# Redesigning a minibinder against an IS21 transposase

A tyrosine sits at the heart of this binding site, its ring projecting from a target strand to meet both a strand and a helix of the binder. The target is an IS21 family transposase from Erysipelotrichales, possibly just one domain of it, and the binder has 78 residues.

Target sequence: MQKSTTIIGVLEMLEDGFSYNDIRTRYSIGNSTITDIKKKFKTMDVTLKQLHSMTPKMVEQMFYPNAHPRKEAPLPDFEKVYKKLTDKNSRANLYFIWIDYKKLYPDGYQYTQFKHYFKQWLDENHLGSDLRMAINRVPGEIMYIDWVGDTLDLVYTDVPGELQTAHFFTTTLGVSSYCFVMAFPNEQTPNFLQGTIEALNFYGGVPKILKPDNTKAASIKNTKDVLILNKVYEDLQDYYNTVIVPTPPLKPRAKSSVENNVKWIETHLLEKLKGRRFSSFSELNTEIFIIADELNNREFSKEKGNRKELFDKYDKPALKPLPHESLKPYTYVIKTVPNNYHVEYDNHYYSVPHTYYK

Starting binder: GPPDRVELITKYYNLGKVQSYIKYSLRRRGDRYVIREEVFDARDRRLSRRTLTAEIPEEILYDPQLLSKLLKRLFREQ

Computed backbone of the complex, before any changes:
């Protein structure tokens, strides 16, 4: 590791046309050190004037990023971690970054504490503020997730004449308003999970932020159900390398672009489905995809273009790549038997309903 | 202490309906577990059955997420 004054001095002498012998004599360093400094500088796309304006620590860290002294329980550069997590060409996630951190620092923080410090750093740097993100729309940044308020009885059951209620899962992107719609028999967490996965596949990429409406989660009275929802959020974040920022549960109301898109979808899509009957949710969703495609390609009333065109132009290029395989919607049921007299407890971990969990 | 038996069921859904499930039955034998994996369809018909023996850390046995990930890995590598 070389001091910043040596690094800058070597580069100045090289620029002024001094020989390697002159530089070796001036700084008492070897030819390999001079060559290394020269090669690193050539790749950095910075000027010597810019290096002079940096602190000694910044210059040394740029040339020797792995050689800087660290305290016994070091934290990584969280700005670098954040940039990796938000890079659309990266599949990095916080857990894998933590694995690499533990390889370098075996006595470093456990994942839970590491994640806590990262969240704390986000707060201190105002990167988790929903208010700033809501004011400054960015292509591919936020996917809004909601359930349409109205339902329709559209799907036959196995009981003759009986209909199941269809609940409509919807997503939209903040710049294009490009909409995904899918129907489910209820709004429970496995359907939220499947709807989210299918929406990401529909968009062909992953936004930086998933923003579910937390209004229905605020009505959850059971702390176990809240913990299960948080576990589903963690799995989505880790698997898709994204961040979930729910709307605050106590925010009284907001006329958001998501609310306007939901009402528009209610008016047009639900009207086209009213009075119809389907043999399955699969058949219903085939029709929904056709209708939604027509709506996404419909010209805006007050301006040129449509949602699909804006998506292709702005949002699609800004989305991060999908993982090779999609996450599958699932639940767990666990029973623990400590001895011959069993206390069975049913516990739902991934916050999905069971037809049998008592 | 470590449990004598653990049963973990992973259910896979599509459009709100169970399509298949995997039942893991763990029975303790000393410091190891004999683990049975049984795959079922939506009509409770067994499609496959596999068995292995492995040491499982006690803390993983109480976390169905970690246990499921570990068991899937163990049977995939068999």
């Amino acid at each position: 590791m070389q001091k910043s004054t040596t690094i800058i001095g070597v580069l100045e002498m090289l620029e002024d046309g001094f020989s390697y012998n002159d530089i070796r004599t001036r700084y008492s360093i070897g030819n390999s050190t001079i060559t290394d400094i020269k090669k690193k500088f050539k790749t950095m796309d910075v000027t010597l004037k810019q290096l002079h304006s940096m602190t000694p620590k910044m210059v040394e860290q740029m040339f020797y990023p792995n050689a800087h002294p660290r305290k016994e329980a070091p934290l990584p550069d969280f700005e670098k971690v954040y940039k990796k997590l938000t890079d659309k060409n990266s599949r990095a996630n916080l857990y894998f970054i933590w694995i690499d951190y533990k390889k370098l620092y075996p006595d470093g923080y456990q994942y839970t504490q590491f994640k806590h410090y990262f969240k704390q750093w986000l707060d201190e740097n105002h990167l988790g503020s929903d208010l700033r993100m809501a004011i400054n729309r960015v292509p591919g940044e936020i996917m809004y997730i909601d359930w349409v308020g109205d339902t329709l009885d559209l799907v036959y059951t196995d009981v003759p004449g009986e209909l199941q209620t269809a609940h409509f899962f919807t997503t939209t992107l903040g710049v294009s308003s490009y909409c995904f719609v899918m129907a489910f028999p209820n709004e429970q967490t496995p359907n939220f999970l499947q709807g989210t996965i299918e929406a990401l596949n529909f968009y062909g990429g992953v936004p930086k932020i998933l923003k579910p409406d937390n209004t229905k989660a605020a009505s959850i009275k059971n702390t176990k159900d809240v913990l299960i929802l948080n576990k589903v959020y963690e799995d989505l974040q880790d698997y898709y390398n994204t961040v979930i920022v729910p709307t605050p549960p106590l925010k009284p109301r907001a006329k958001s672009s998501v609310e306007n898109n939901v009402k528009w979808i209610e008016t047009h899509l639900l009207e086209k489905l009213k009075g119809r009957r389907f043999s399955s949710f699969s058949e219903l969703n085939t029709e929904i995809f056709i209708i939604a495609d027509e709506l996404n390609n419909r010209e805006f009333s007050k301006e040129k273009g449509n949602r699909k065109e804006l998506f292709d132009k702005y949002d699609k290029p800004a989305l991060k790549p999908l993982p090779h395989e999609s996450l599958k919607p699932y639940t767990y049921v666990i029973k623990t038997v400590p001895n011959n007299y069993h206390v069975e407890y049913d516990n739902h971990y991934y916050s999905v309903p069971h037809t049998y969990y008592k | 202490g470590p449990p004598d038996r653990v049963e973990l069921i992973t259910k896979y859904y599509n459009l709100g309906k169970v399509q298949s499930y995997i039942k893991y039955s763990l029975r303790r034998r000393g410091d190891r577990y004999v683990i049975r994996e049984e795959v079922f369809d939506a009509r409770d018909r067994r499609l496959s059955r596999r068995t292995l023996t492995a040491e499982i850390p006690e803390e993983i046995l109480y976390d169905p997420q970690l246990l499921s990930k570990l068991l899937k890995r163990l049977f995939r590598e068999q």

That tyrosine is the target's Tyr332. The binder's first strand runs alongside it, forming backbone hydrogen bonds with the target between Pro329 and Val337. Just beyond this strand, binder Leu15 rests against the target's Phe184 and Phe281, while the binder's second helix lies over Tyr332.

All structures and outcomes here are computed, and none has been checked by experiment. Each step is compared with the reference, the best design up to that point. Replacements are always in the binder, and residues numbered above 78 belong to the target.

## Step 1: leucine 61 to alanine

Changing leucine 61 to alanine makes predicted binding stronger. In the binder's first helix, leucine only grazes target Ile334, and alanine brushes Ile334 and Thr336. The gains come along the binder's strand, where Asp4 now meets Asn339, Val6 meets Thr336 and Leu8 meets Ile334, although Pro3 leaves Thr336. A smaller side chain may let the strand settle more closely. Ala61 joins the reference.

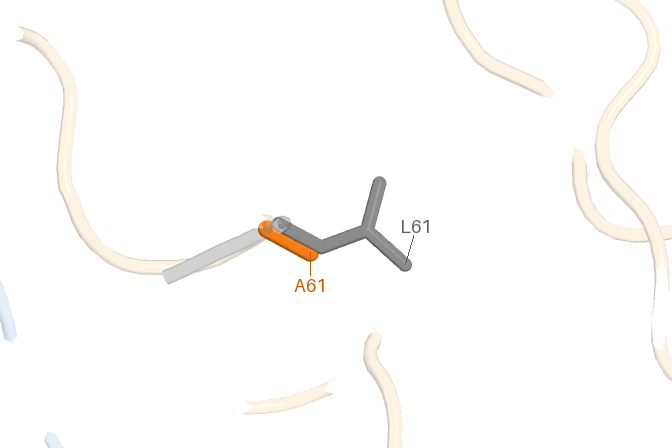
Leucine 61 to alanine, with the old side chain gray and the new one orange; target residues, blue in close-ups, are too distant to appear here. The close-ups each come from a single predicted structure, whose polar contacts are dashed; only those that persist from model to model count as bonds in the text.

## Step 2: alanine 61 to isoleucine

With isoleucine at position 61, the design is expected to be a weaker binder. Isoleucine only skims target Ile334, while its neighbors lose contacts: Tyr62 leaves Thr336, and Asp63 gives up its salt bridge to Lys231. Bulk here seems to disturb the surroundings without adding useful packing, so alanine stays.

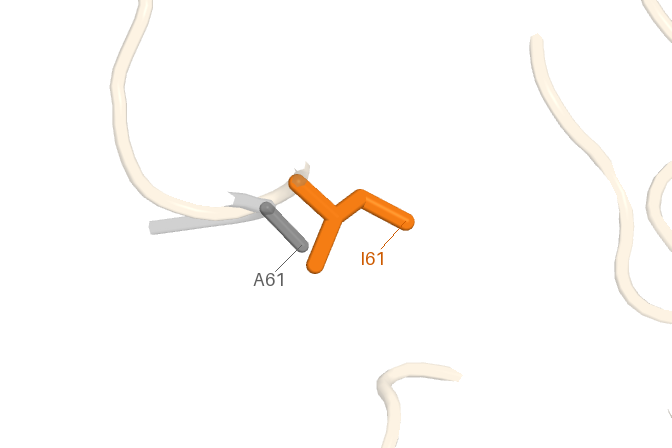
Alanine 61 to isoleucine, with no target residue near enough to draw.

## Step 3: tyrosine 62 to leucine, aspartate 63 to methionine, glutamine 65 to methionine, lysine 69 to glutamine

Predicted binding is weaker with these four replacements. In the reference, Tyr62 rests on target Thr336, Asp63 pairs with Lys231, Gln65 hydrogen bonds to Asp235 and the Lys231 backbone, and Lys69 pairs with Asp235. The variant cannot be placed reliably. Removing polar partners from a charged surface is a plausible cost, but no single replacement can be blamed, and none is kept.

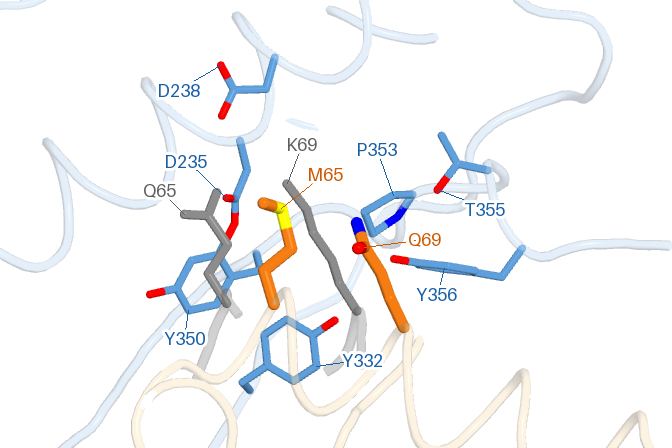
Glutamine 65 to methionine and lysine 69 to glutamine, with target residues including Asp235, Asp238 and Tyr332.

## Step 4: leucine 15 to tyrosine

Tyrosine at loop position 15 gives weaker predicted binding. It preserves leucine's contacts with target Phe184, Phe281, Ser282 and Gln194, reaches Met182 and hydrogen bonds to Asn285. Elsewhere, binder Tyr13 gains a hydrogen bond to Thr331, but the bridge from Asp63 to Lys231 disappears. Accommodating the ring may shift the binder at a cost that outweighs the additions. Leucine remains.

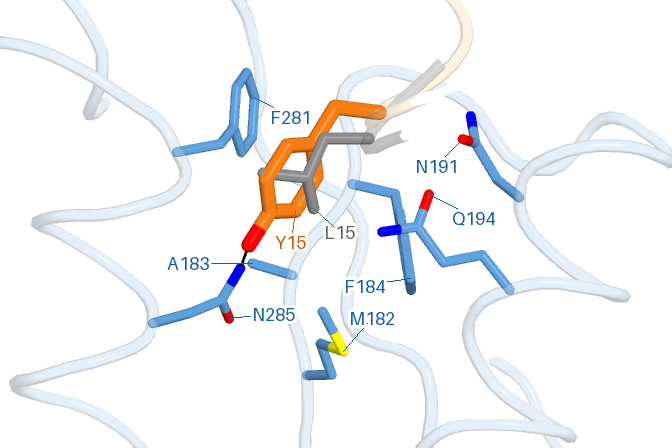
Leucine 15 to tyrosine, among target residues including Met182, Phe184, Phe281 and Asn285.

## Step 5: glutamine 65 to phenylalanine

This replacement is expected to make a much weaker binder. From the second helix, Gln65 hydrogen bonds to target Asp235 and the backbone of Lys231. A phenylalanine side chain can do neither, and the variant has no dependable modelled position. A large nonpolar ring probably suits this charged patch poorly. The reference is unchanged.

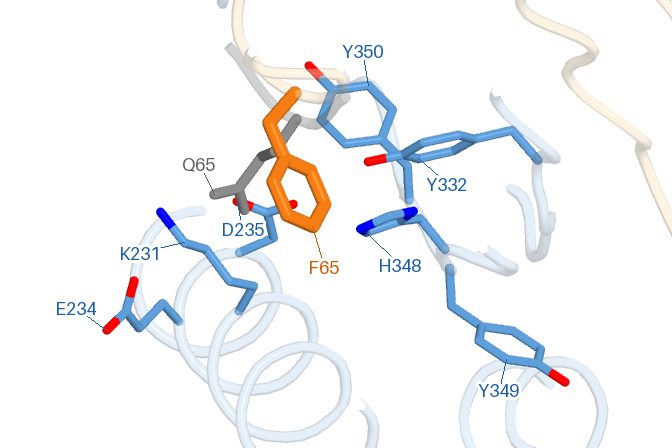
Glutamine 65 to phenylalanine, near target Lys231, Glu234, Asp235 and Tyr332.

## Step 6: glycine 1 to aspartate, glutamate 7 to alanine, tyrosine 13 to serine, serine 68 to threonine

Together, these make predicted binding much weaker. In the reference, Gly1 hardly reaches target Asn339, Glu7 pairs with Lys335 through the backbone, Tyr13 lies against Pro190, Tyr330 and Thr331, and Ser68 touches Tyr332. Losing the broad ring of Tyr13 is a reasonable suspect, but the variant's placement is uncertain and the effects cannot be separated. All four are dropped.

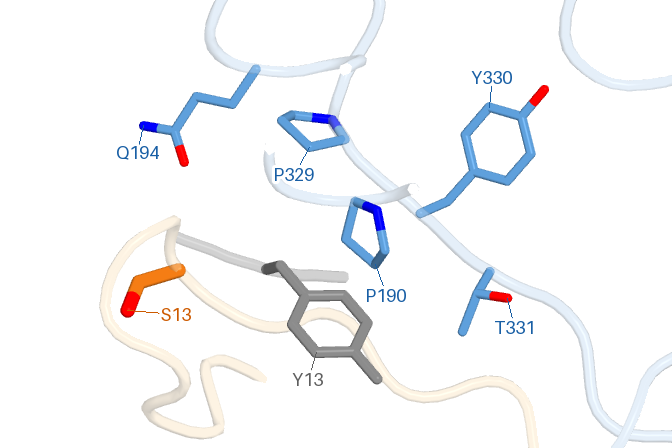
Tyrosine 13 to serine, overlaid on the reference pose, near target Pro190, Pro329, Tyr330 and Thr331.

## Step 7: leucine 15 to methionine

The methionine variant is expected to be a weaker binder. It still touches target Phe184 and Phe281 and keeps the backbone hydrogen bond to Gln194, but trades Ser282 for Pro185. As in step 4, Tyr13 gains a bond to Thr331 while Asp63 loses its salt bridge. Compact, branched leucine may fit better than either longer side chain, and it stays.

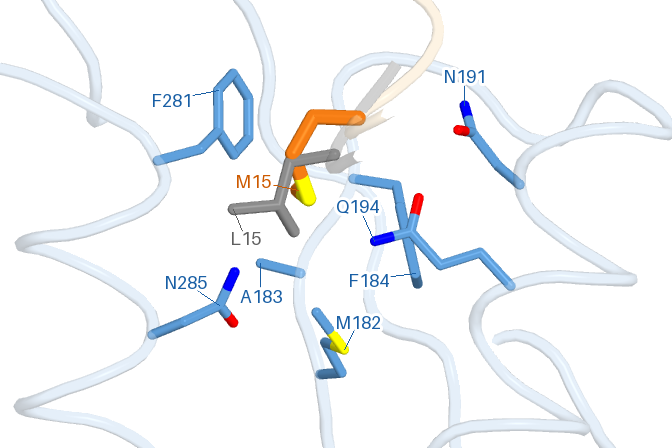
Leucine 15 to methionine, beside target Phe184, Gln194 and Phe281.

## Step 8: glycine 1 to glutamine, glutamate 7 to aspartate, alanine 61 to aspartate, tyrosine 62 to arginine

Much weaker predicted binding follows this combination, and no trustworthy arrangement of the complex emerges. Aspartate generally favors strands less than glutamate does, which could strain the pairing of position 7 with target Lys335. Positions 61 and 62 also acquire charges where uncharged residues lay near Ile334 and Thr336. Either explanation is conjecture, and the reference stands.

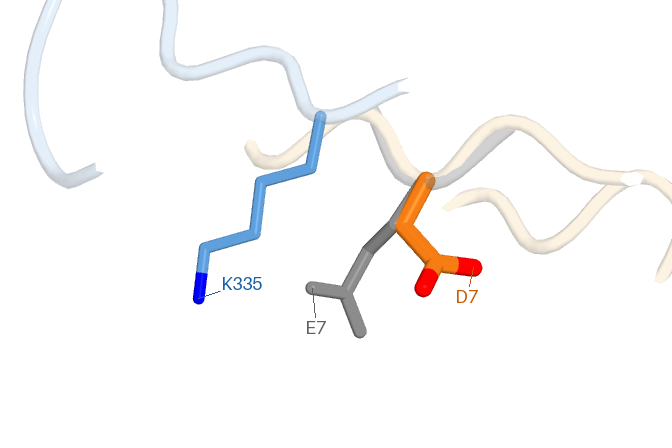
Glutamate 7 to aspartate, overlaid on the reference pose, with target Lys335.

## Step 9: glutamine 65 to arginine

Arginine at position 65 is expected to give a stronger binder. Where glutamine offered neutral hydrogen bonds, arginine forms salt bridges with target Glu234, Asp235 and Asp238, and lies against Lys231 and Tyr332. Binder Thr10 also picks up Tyr330. A long side chain with a positive tip appears well matched to this acidic stretch of helix. Arg65 is carried forward.

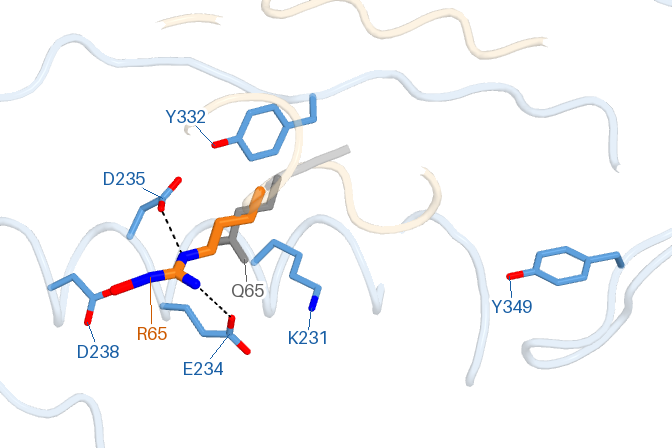
Glutamine 65 to arginine, with target Lys231, Glu234, Asp235, Asp238 and Tyr332.

## Step 10: leucine 15 to phenylalanine, aspartate 63 to glutamine

Predicted binding becomes much weaker with this pair. One replacement enlarges the loop residue facing target Phe184 and Phe281, and the other removes the charge that pairs with Lys231. The new contacts cannot be read with confidence, so crowding, a lost salt bridge or both could be responsible. Neither replacement is retained.

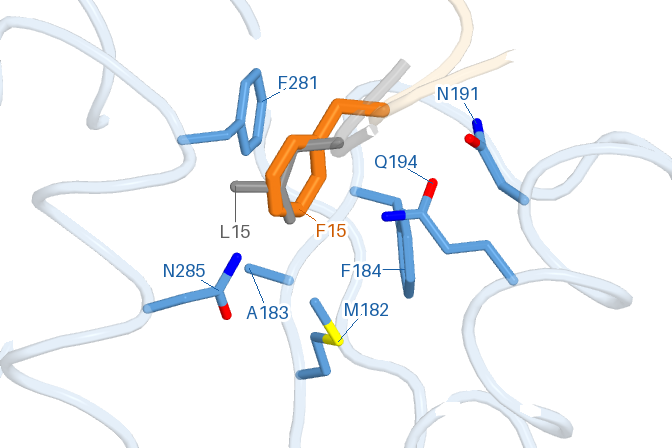
Leucine 15 to phenylalanine, near target Met182, Phe184, Phe281 and Asn285.

## Step 11: arginine 65 to glutamate

Reversing the charge at position 65 leaves predicted binding much weaker. Glutamate finds a salt bridge with target Lys231, but forfeits those to Glu234, Asp235 and Asp238 and brings its negative charge close to Asp235. This suggests that the acidic cluster matters more here than the neighboring lysine. Arginine stays.

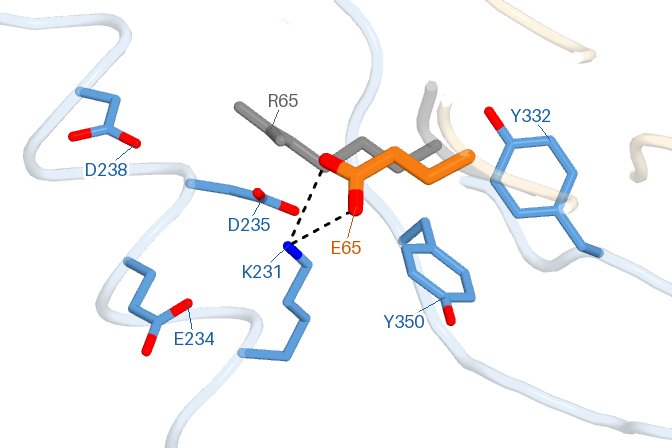
Arginine 65 to glutamate, beside target Lys231, Glu234, Asp235 and Asp238.

## Step 12: tyrosine 12 to asparagine

With asparagine at position 12, the design is expected to be a far weaker binder. Tyr12 extends from the pairing strand to lie against target Lys328 and Tyr330. The variant's position is unresolved, but a small polar side chain probably cannot replace that surface, and asparagine is also less at home in strands. The reference keeps tyrosine.

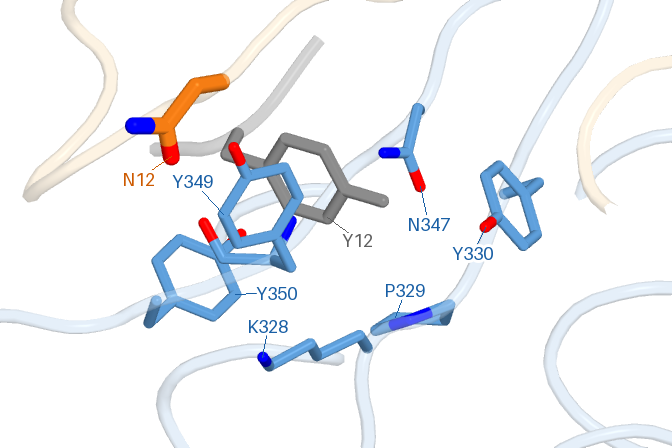
Tyrosine 12 to asparagine, with target residues including Lys328, Pro329 and Tyr330.

## Step 13: threonine 10 to isoleucine, asparagine 14 to aspartate

These two strand replacements yield stronger predicted binding. Thr10 touched target Tyr330 and Tyr332, whereas Ile10 touches only Tyr332 in this model, and binder Leu8 loses that ring. Asp14 hydrogen bonds to Gln194, just as asparagine did. The contacts do not explain the gain, though isoleucine's nonpolar surface may suit its aromatic neighbor. Both enter the reference, with their separate contributions unknown.

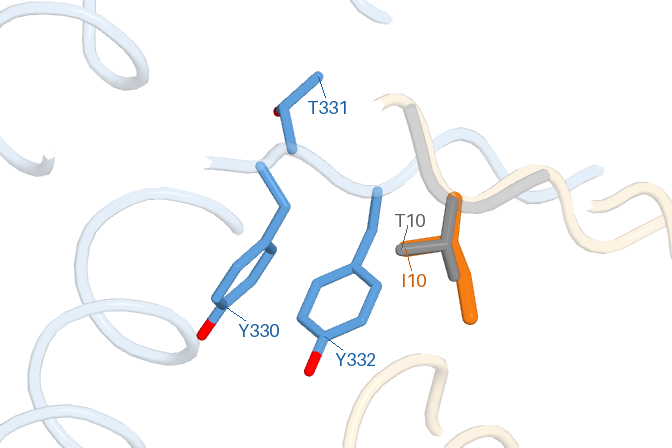
Threonine 10 to isoleucine, alongside target Tyr330, Thr331 and Tyr332.

## Step 14: isoleucine 35 to valine

Predicted binding is essentially unchanged by this replacement. Position 35 lies in the binder's third strand, where neither residue makes lasting contact with the target. Both are branched, nonpolar and comfortable in strands, which may be why the swap matters so little. Isoleucine is retained.

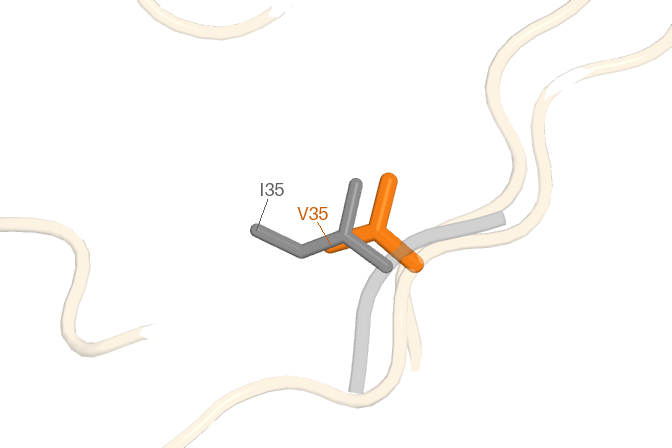
Isoleucine 35 to valine, with no target residue close enough to show.

## Step 15: serine 25 to asparagine, valine 34 to glutamate, alanine 42 to glycine, leucine 74 to arginine

This combination is expected to be a stronger binder. The positions lie in the second strand, third strand, a loop and the second helix, respectively, and none consistently touches the target before or after. Contacts therefore offer no explanation, although an indirect effect on the binder's fold is possible. All four are carried forward as a group.

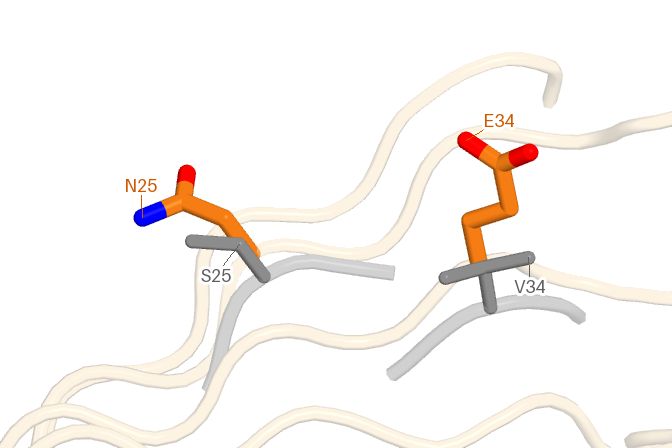
Serine 25 to asparagine and valine 34 to glutamate, with no target residue in drawing range.

## Step 16: arginine 36 to isoleucine

Isoleucine at position 36 leaves predicted binding about the same. Neither side chain engages the target steadily from this spot on the third strand. Binder Tyr12 loses its contact with Lys328, at no evident cost. The reference keeps arginine.

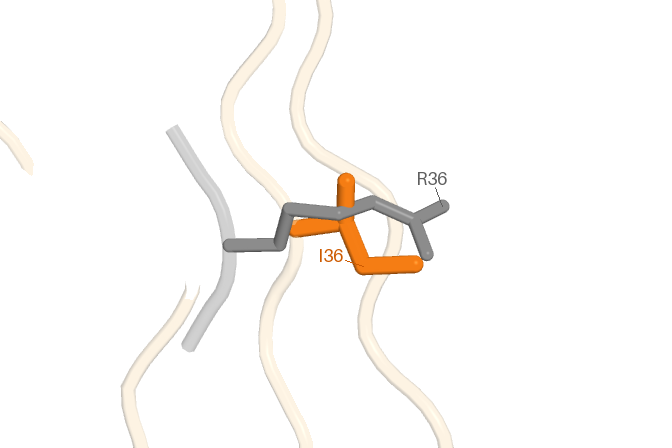
Arginine 36 to isoleucine, with no target residue near enough to appear.

## The resulting design

The best design overall is the one from step 15, and its predicted binding is much stronger than that of the starting binder. It carries Ile10, Asp14, Asn25, Glu34, Gly42, Ala61, Arg65 and Arg74, and its interface is modelled with confidence.

Final binder: GPPDRVELIIKYYDLGKVQSYIKYNLRRRGDRYEIREEVFDGRDRRLSRRTLTAEIPEEIAYDPRLLSKLLKRRFREQ

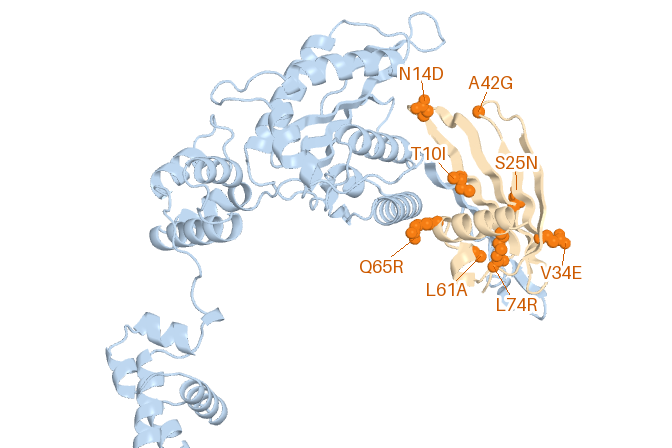
The whole final complex, with the target pale blue, the binder pale orange and side chains that differ from the start as orange spheres.

## What this target wants from a binder

The predictions favor a strand, binder residues 4 to 14, that pairs its backbone with the target from Pro329 to Val337 and covers the nearby surface with nonpolar and aromatic side chains. In the final model, Val6 and Leu8 meet Ile334, Ile10 reaches both Tyr330 and Tyr332, and Tyr12 and Tyr13 lie against Tyr330. The case for a ring is clearest at position 12, which was changed alone.

At position 15, leucine is preferred against target Phe184 and Phe281, ahead of tyrosine or methionine. At position 61, alanine is preferred to leucine or isoleucine, while Tyr62 and Pro64 provide the nearby packing. The target's charged helix favors complementary partners: Arg65 for Glu234, Asp235 and Asp238, and probably Asp63 for Lys231, although that position was never changed alone.

The models argue against an acidic or aromatic nonpolar residue at 65, a small polar one at 12, and extra bulk at 15 or 61. Touching more of the target does not by itself strengthen predicted binding, and matching its shape and charge appears to count for more.